The target is NifT, a small bacterial nitrogen fixation protein. The nanobody described here sits on a site made mostly of β-strands and their adjoining loops, where a hydrophobic patch lies beside a run of charged side chains.

Target sequence: MANIIISQAADGGLTFYMPKKDLEEKVQSLEYTQAEKWGGELKLASGQSYYIDPIIKPQLPKSLRARRMD

Starting nanobody: ELQLVESGGGLVQAGGSLTVSCAASGRTSSIYRMGWSRQAPGKERELVAGIFPSGLEHYADTVKGRFTISRDNAKNTLYLQMNSLKPEDTAMYYCAARVHDRGGEPVRYWGQGTQVTVSG

Predicted starting complex, target first:
Amino acid sequence: MANIIISQAADGGLTFYMPKKDLEEKVQSLEYTQAEKWGGELKLASGQSYYIDPIIKPQLPKSLRARRMD
Amino acid sequence: ELQLVESGGGLVQAGGSLTVSCAASGRTSSIYRMGWSRQAPGKERELVAGIFPSGLEHYADTVKGRFTISRDNAKNTLYLQMNSLKPEDTAMYYCAARVHDRGGEPVRYWGQGTQVTVSG
């Protein structure tokens, strides 16, 4: 599990940030984007994926727990 | 363009306190996060703390509880209050700002740094 921060980009997309590694990337896709179900598989532009247990869509920026997916 | 200028570094005894500042100018309205990083000689640069315009803060484990980041939006100035300083906090402290370019890609700007030296 990793602590990450998801924020809103100017173009309406999402930015992924992991403070422990100072790693910041554009989010390529998020599995669930609905108001009542937000999260799931988060794929980064680099190809790396993470999983966020689905929640009600939060206000961004938001600190979250994510699991790295291989 | 965006410019960042740090100040306030210096020599302080262990256990002491110090505040460093970062003045931002230029395209400050495009900043979605600001932060402090530090680099000691022979070591890699590491994140110290960051803050979003919403007020959401985050800290490295090594400074949590001792350091406080804050931002004065009216002055476009970022602060780092450092308490209970230790010799291992000795480093060049860099201000960073993150903006999104037109394509939504995160872009980072750095200042020149301000030296903090903790003796004793």

The structures and outcomes here are all computed, so each verdict comes from a prediction rather than an experiment.

At the start, the binder's CDR2 covers the hydrophobic patch. F52 and L56 lie against target I5 and P61, S54 touches P61, and H58 rests on target I5, Y17 and P19. Framework L47 meets target P19 and D22. From CDR1, Y32 hydrogen-bonds to target E24 and R33 forms a salt bridge with it. In CDR3, R98 pairs with target D22 and E24, and R108 with D22. H100 reaches target A9 and T15, while G103, E105 and P106 follow the target strand from E24 to K26. Each round alters the current lead, initially this starting design, and is judged against it.

Round 1 combines G104->D and R108->W in CDR3, and the variant is less likely to bind, by the model. In the lead, G104 only grazes target A9, D11, T15 and K26, and R108 pairs with target D22. The variant cannot be placed reliably, so its contacts are unknown. An aspartate near target D11 could be repelled, and tryptophan cannot keep a salt bridge, but either swap could be responsible.

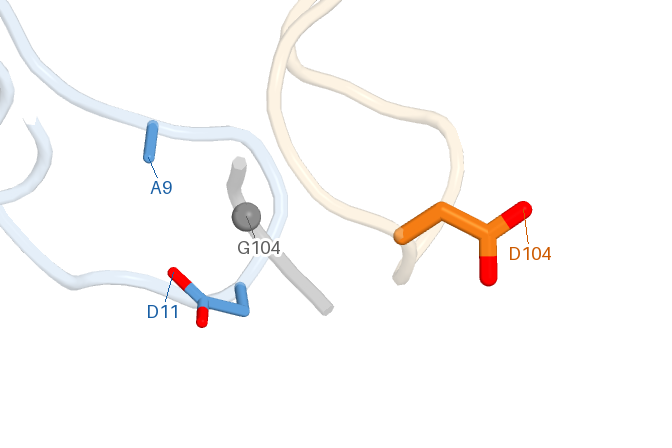
G104->D laid onto the earlier design's pose near target A9 and D11, with the old residue in gray, the new side chain in orange and target residues in blue. Each close-up shows one of several predicted models, with close polar atoms joined by dashes; the discussion ignores those that don't recur across predictions.

Round 2 tries S54->K in CDR2, which is predicted to be neutral. Serine touches target P61, whereas lysine finds no lasting partner. That small contact seems dispensable, and the long charged chain can probably stay in solvent. The lead keeps serine.

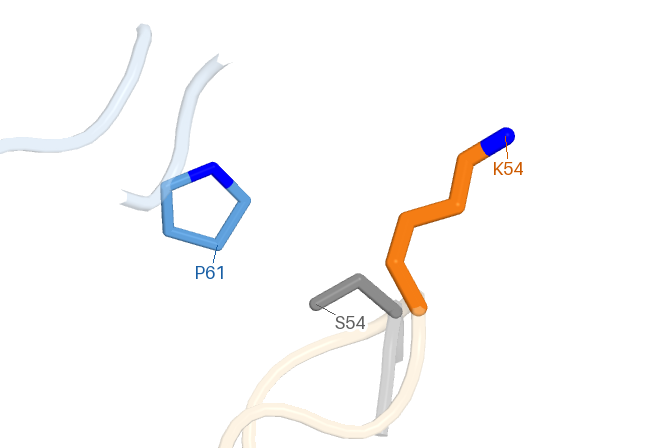
S54->K beside target P61.

With L56->T in round 3, predicted affinity falls. This CDR2 leucine lies across target I5 and P61, and the threonine variant has no dependable placement. A shorter side chain bearing a hydroxyl is plausibly a poorer cover for these nonpolar residues.

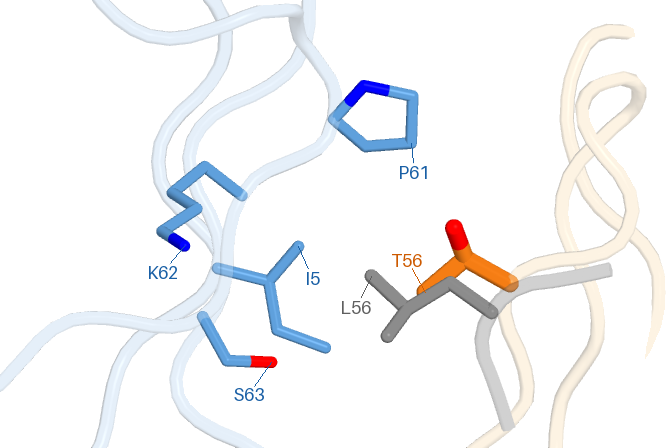
L56->T with target I5, P61, K62 and S63.

Round 4 makes P106->S in CDR3, and predicted affinity holds about level. Proline rests against target E24 and E25, while serine hydrogen-bonds to E24. Elsewhere in the loop, H100 gains contact with target A10 but loses its hydrogen bond to T15, and G103 and E105 let go of target K26. The gains may offset the losses, and the lead retains proline.

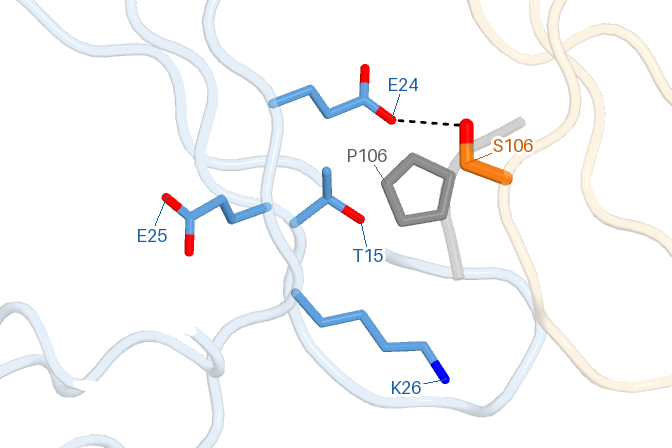
P106->S with target T15, E24, E25 and K26.

In round 5, L56->W is predicted to be deleterious. Leucine's fit against target I5 and P61 again gives way to an uncertain binding arrangement. Tryptophan offers plenty of nonpolar surface, so the likely lesson is that size and shape matter here along with hydrophobicity.

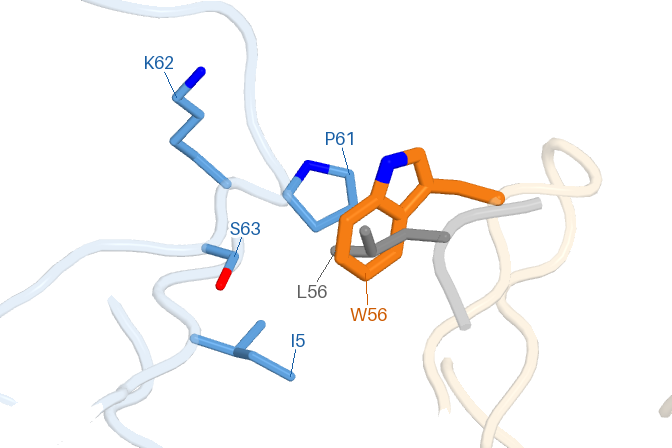
L56->W with target I5, P61, K62 and S63.

Round 6 pairs S54->D with H100->Y, leaving the design about as likely to bind, by the model. Aspartate touches target P61 as serine does. Tyrosine keeps histidine's contact with target A9 and its hydrogen bond to T15. It also lies against target A10 and T15 and hydrogen-bonds to S7 and the Q8 backbone. The richer network brings no net gain, perhaps because polar groups must shed water to form it, or because the swaps cancel. Neither is kept.

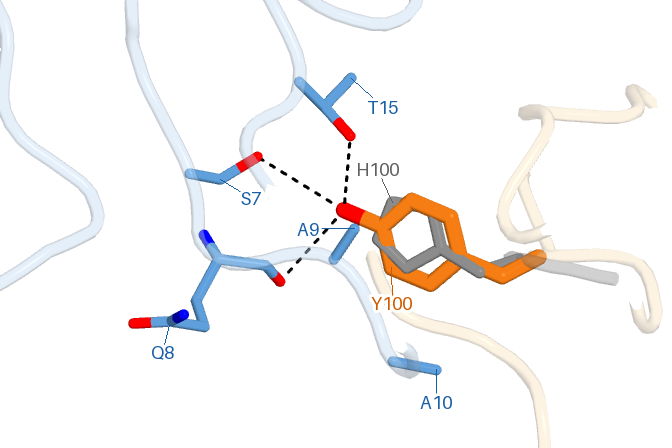
H100->Y with target S7, Q8, A9, A10 and T15.

Round 7 brings F52->Y in CDR2 together with E105->Y in CDR3, and predicted affinity rises sharply. Y52 covers target I5 and P61 as phenylalanine did, and Y105 takes over glutamate's place against target K26. Binder P106 now reaches K26 too, while R98 loses its salt bridge to target D22. These modest changes do not explain so large an effect. The hydroxyl at 52 may suit the polar rim of the patch, and removing the acid at 105 may help near an acidic stretch of the target, but the credit cannot be divided. Both swaps enter the current lead.

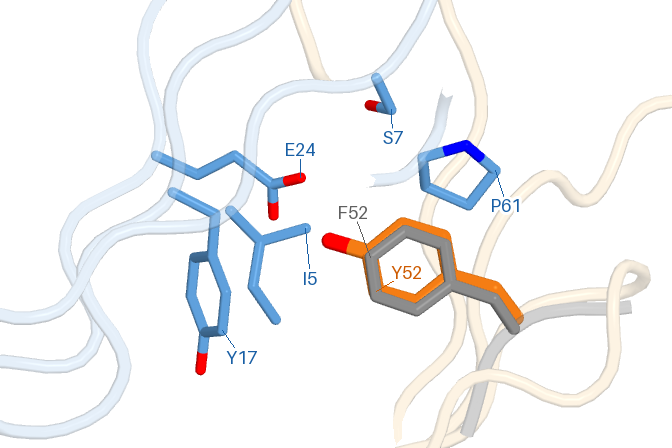
F52->Y with target I5, S7, Y17, E24 and P61.

P106->A, in round 8, makes the design far less likely to bind, by the model. The proline now spans target E24, E25 and K26, whereas alanine hardly reaches E24. The hydrogen bonds from H100 to target T15 and from G103 to target K26 disappear, and new contacts from R33 to target Y17 and H100 to target A10 do not compensate. Proline probably both covers the strand and shapes the loop. Serine may have been tolerated because it could hydrogen-bond to E24, though it was also tested in a different lead.

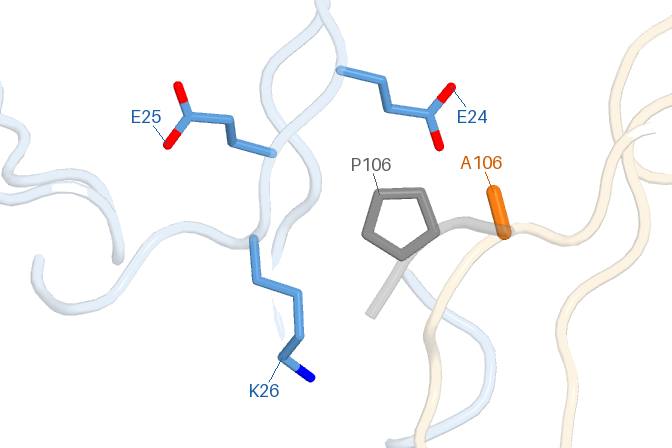
P106->A with target E24, E25 and K26.

Round 9 tests L56->V, and predicted affinity drops. In the current lead, leucine touches target I5, P61 and K62, while valine holds only P61. Valine is still nonpolar but is a carbon shorter and branches next to the backbone. Taken with threonine and tryptophan, it suggests that leucine has the reach to span this patch without excess bulk.

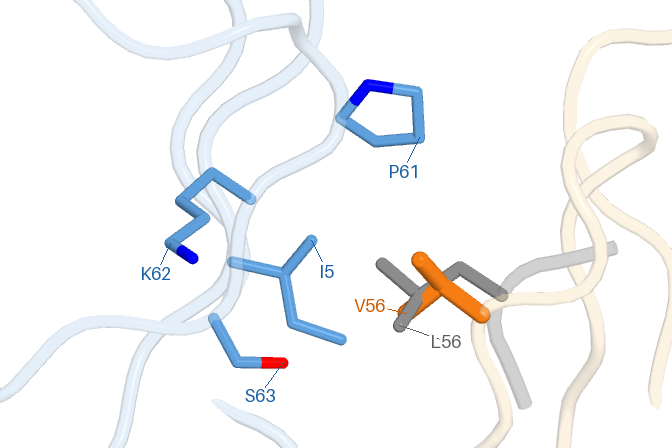
L56->V with target I5, P61, K62 and S63.

The swap in round 10, P53->V in CDR2, is predicted to be beneficial. Neither residue makes a persistent contact with the target, so the contacts offer no explanation. Replacing proline frees the backbone next to Y52 and might let the loop settle more comfortably. V53 is carried forward.

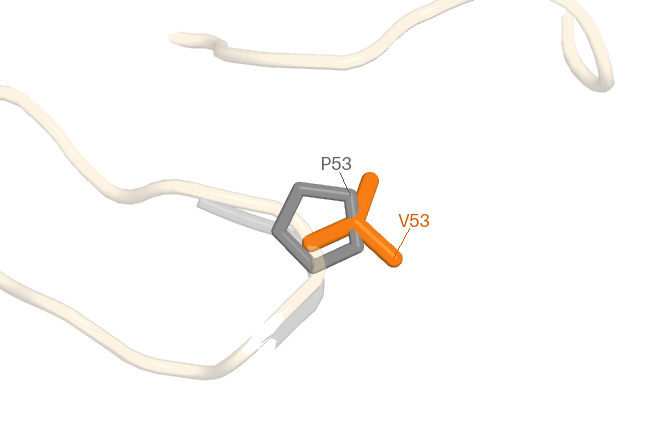
P53->V, with no target residue near enough to be drawn.

Round 11 joins H100->F and Y105->E, a combination predicted to be strongly deleterious. Phenylalanine lies against target A9, A10 and T15 but cannot make histidine's hydrogen bond to T15. Glutamate replaces tyrosine's contact with target K26 by a salt bridge. Although R33 gains a hydrogen bond to target Y17, G103 loses its backbone bond to K26, and L47 and P106 come away from target D22 and E24, respectively. Neither swap is isolated, but a new salt bridge evidently does not guarantee a better design.

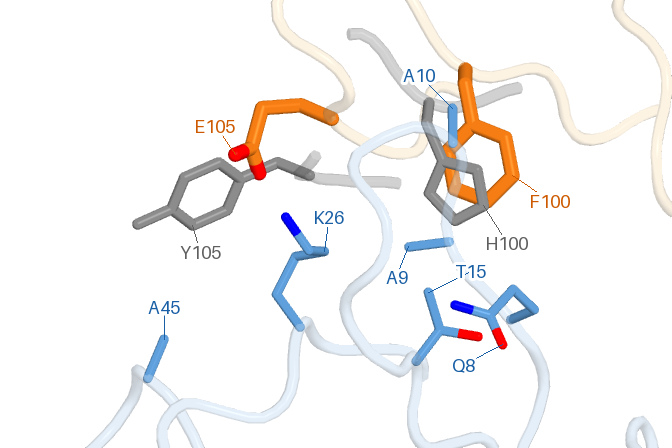
H100->F and Y105->E with target Q8, A9, A10, T15, K26 and A45.

Y52->F and H58->M come together in round 12, and predicted affinity falls steeply. In this lead Y52 touches target S7 as well as I5 and P61, and phenylalanine gives up S7. Methionine keeps histidine's partners, target I5, Y17 and P19, while binder L47 loses target D22. The result fits a useful role for the tyrosine hydroxyl, but exchanging a flat ring for a flexible chain at 58 could equally be the cause.

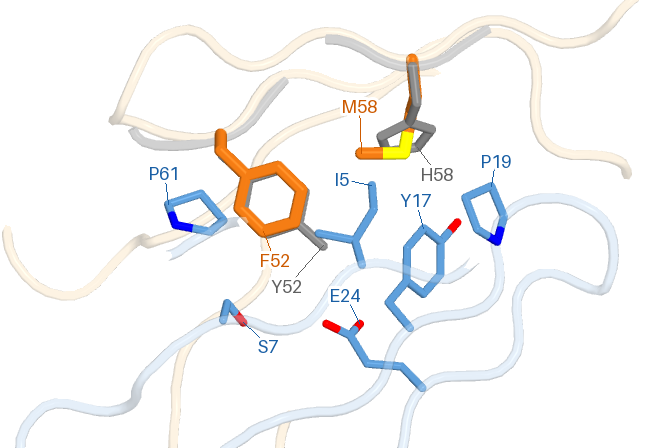
Y52->F and H58->M with target I5, S7, Y17, P19, E24 and P61.

Round 13 makes R98->Y in CDR3, with little change in predicted affinity. Arginine forms a salt bridge with target E24, which tyrosine merely brushes. That bridge appears to be worth little on balance, possibly because binder R33 already pairs with the same acid. The lead is unchanged.

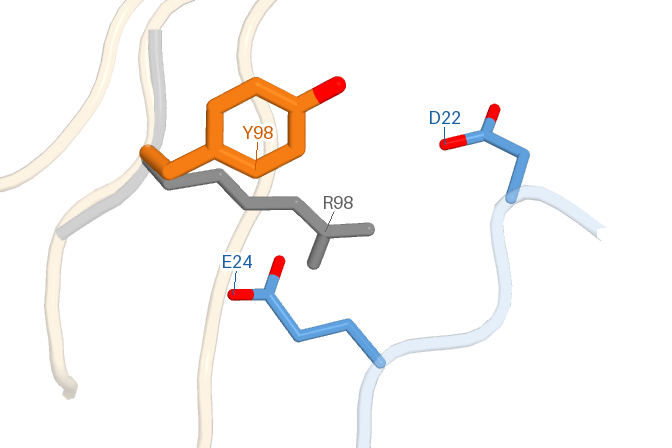
R98->Y with target D22 and E24.

In round 14, R98->A gives a design that is more likely to bind, by the model. Alanine scarcely meets target E24, but with arginine's bridge gone, binder R108 pairs with E24 as well as D22. Y32 stops pressing against E24 while keeping its hydrogen bond. A small residue may relieve crowding among the binder's positive charges and make room for R108, which a bulky tyrosine would not. A98 joins the current lead.

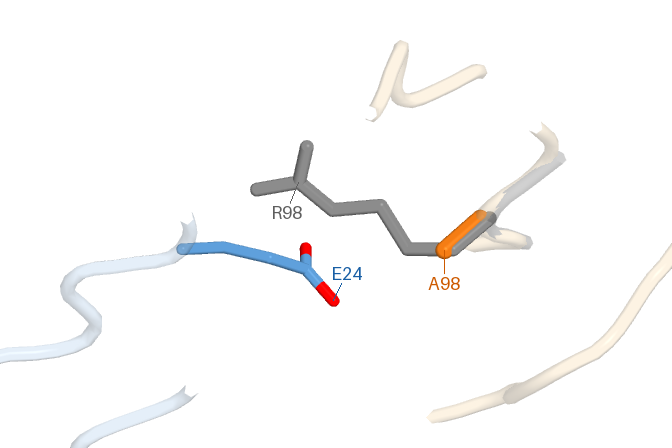
R98->A beside target E24.

Round 15 introduces Y32->M in CDR1 and is predicted to be deleterious. Tyrosine donates a hydrogen bond to target E24, whereas methionine only skims target T15. Methionine has no comparable donor for a carboxylate, which is the simplest reading of the loss.

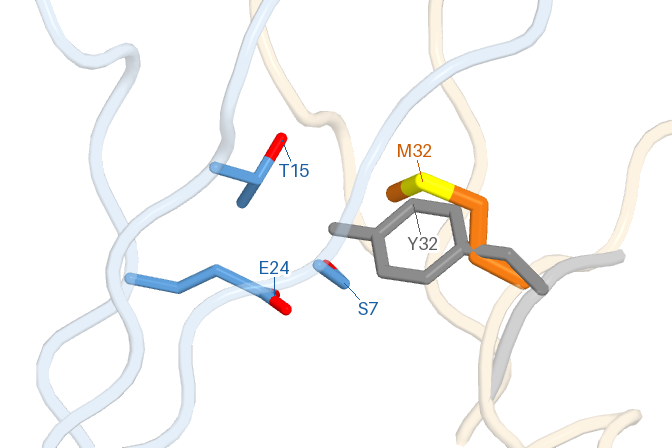
Y32->M with target S7, T15 and E24.

After H100->W in round 16, predicted affinity falls. Tryptophan preserves both the contact with target A9 and the hydrogen bond to T15, and it also touches Q8. Binder Y52, however, loses target S7. The larger ring may shift the neighboring interface enough to outweigh what it adds.

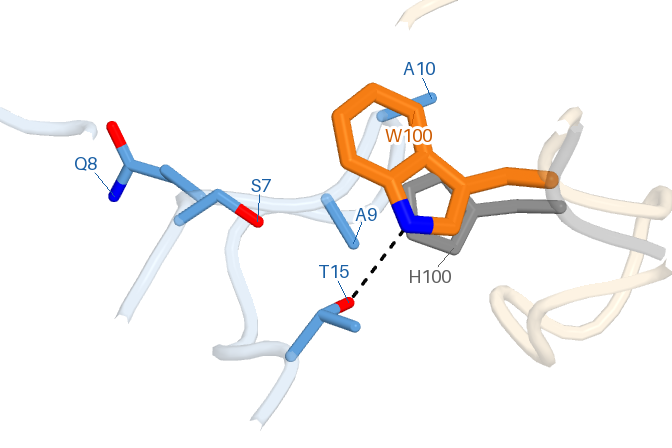
H100->W with target S7, Q8, A9, A10 and T15.

Y105->R, the swap in round 17, is predicted to be neutral. Arginine lies along target K26 as tyrosine does, despite sharing lysine's charge. Their hydrocarbon stems can presumably touch while the charged tips stay apart, so an aromatic ring seems unnecessary. Tyrosine stays in the lead.

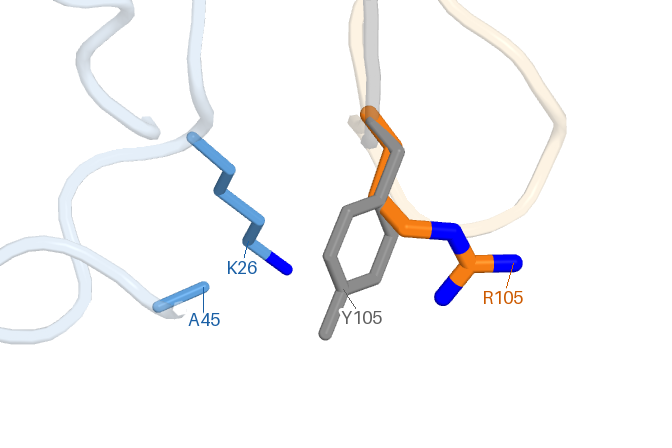
Y105->R with target K26 and A45.

Round 18 tries R108->Y, and the model finds the variant less likely to bind. Arginine's salt bridges to target D22 and E24 give way to a tyrosine that rests on E24 and hydrogen-bonds to it. Y32 regains its close fit against E24, but Y52 loses target S7 and P106 loses target T15 and E25. A neutral donor appears to be a poor substitute for a positive charge between these acids.

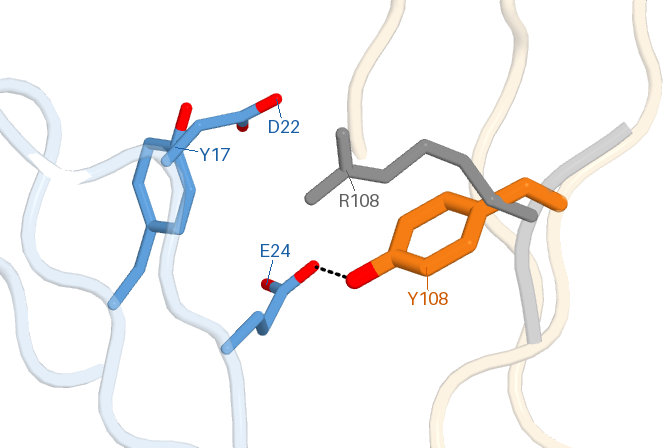
R108->Y with target Y17, D22 and E24.

With Y105->V in round 19, predicted affinity stays about the same. Valine makes only glancing contact with target K26, where tyrosine lies against it, and binder P106 loses target T15. Close contact from position 105 to the lysine therefore seems to matter little. The swap is not kept.

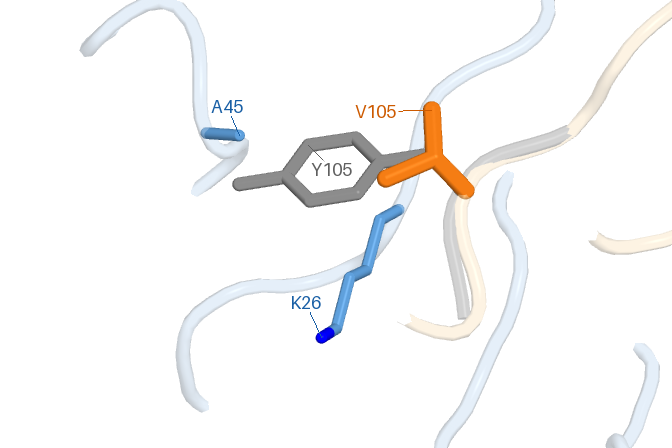
Y105->V with target K26 and A45.

The best design overall is the lead from round 14, which carries F52->Y, P53->V, R98->A and E105->Y. By the model it is far more likely to bind than the start, and its interface is predicted with confidence.

Final nanobody: ELQLVESGGGLVQAGGSLTVSCAASGRTSSIYRMGWSRQAPGKERELVAGIYVSGLEHYADTVKGRFTISRDNAKNTLYLQMNSLKPEDTAMYYCAAAVHDRGGYPVRYWGQGTQVTVSG

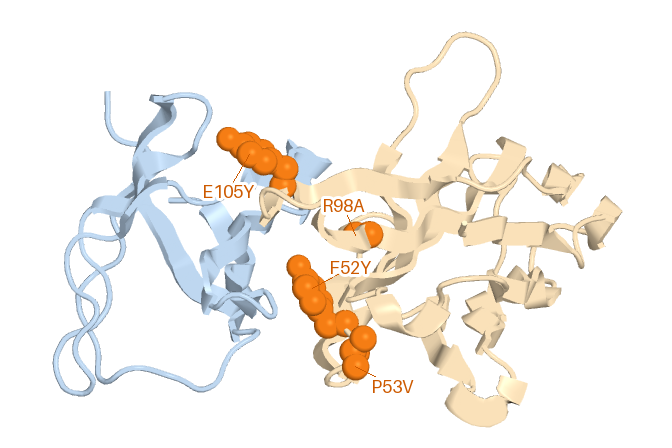
The whole final complex, with the target in pale blue, the binder in pale orange and the side chains that differ from the start as orange spheres.

The predictions favor a binder that covers the target's I5 and P61 patch with well-fitted side chains. Binder position 56 prefers leucine to threonine, valine or tryptophan. Y52 and H58 are best kept together, though their separate contributions are unresolved. Valine is favored over proline at 53, apparently indirectly, and 54 seems tolerant of either charge.

Facing target D22 and E24, the predictions favor arginine at 108 and the hydrogen-bonding tyrosine at 32, alongside R33, which is never varied. Position 98 does best as a small alanine, so the placement of positive charge seems to count for more than its amount.

Elsewhere in CDR3, the favored design keeps proline at 106 and the backbone hydrogen bond between G103 and target K26. Histidine suffices at 100 for the bond to target T15, and no variant with a larger ring there improves on it. Position 105 accepts tyrosine, arginine or valine, while glutamate is suspect only on the evidence of paired swaps. The changes to avoid are alanine at 106, tryptophan at 100, methionine at 32, a poorly fitting replacement for L56 and loss of the charge at 108.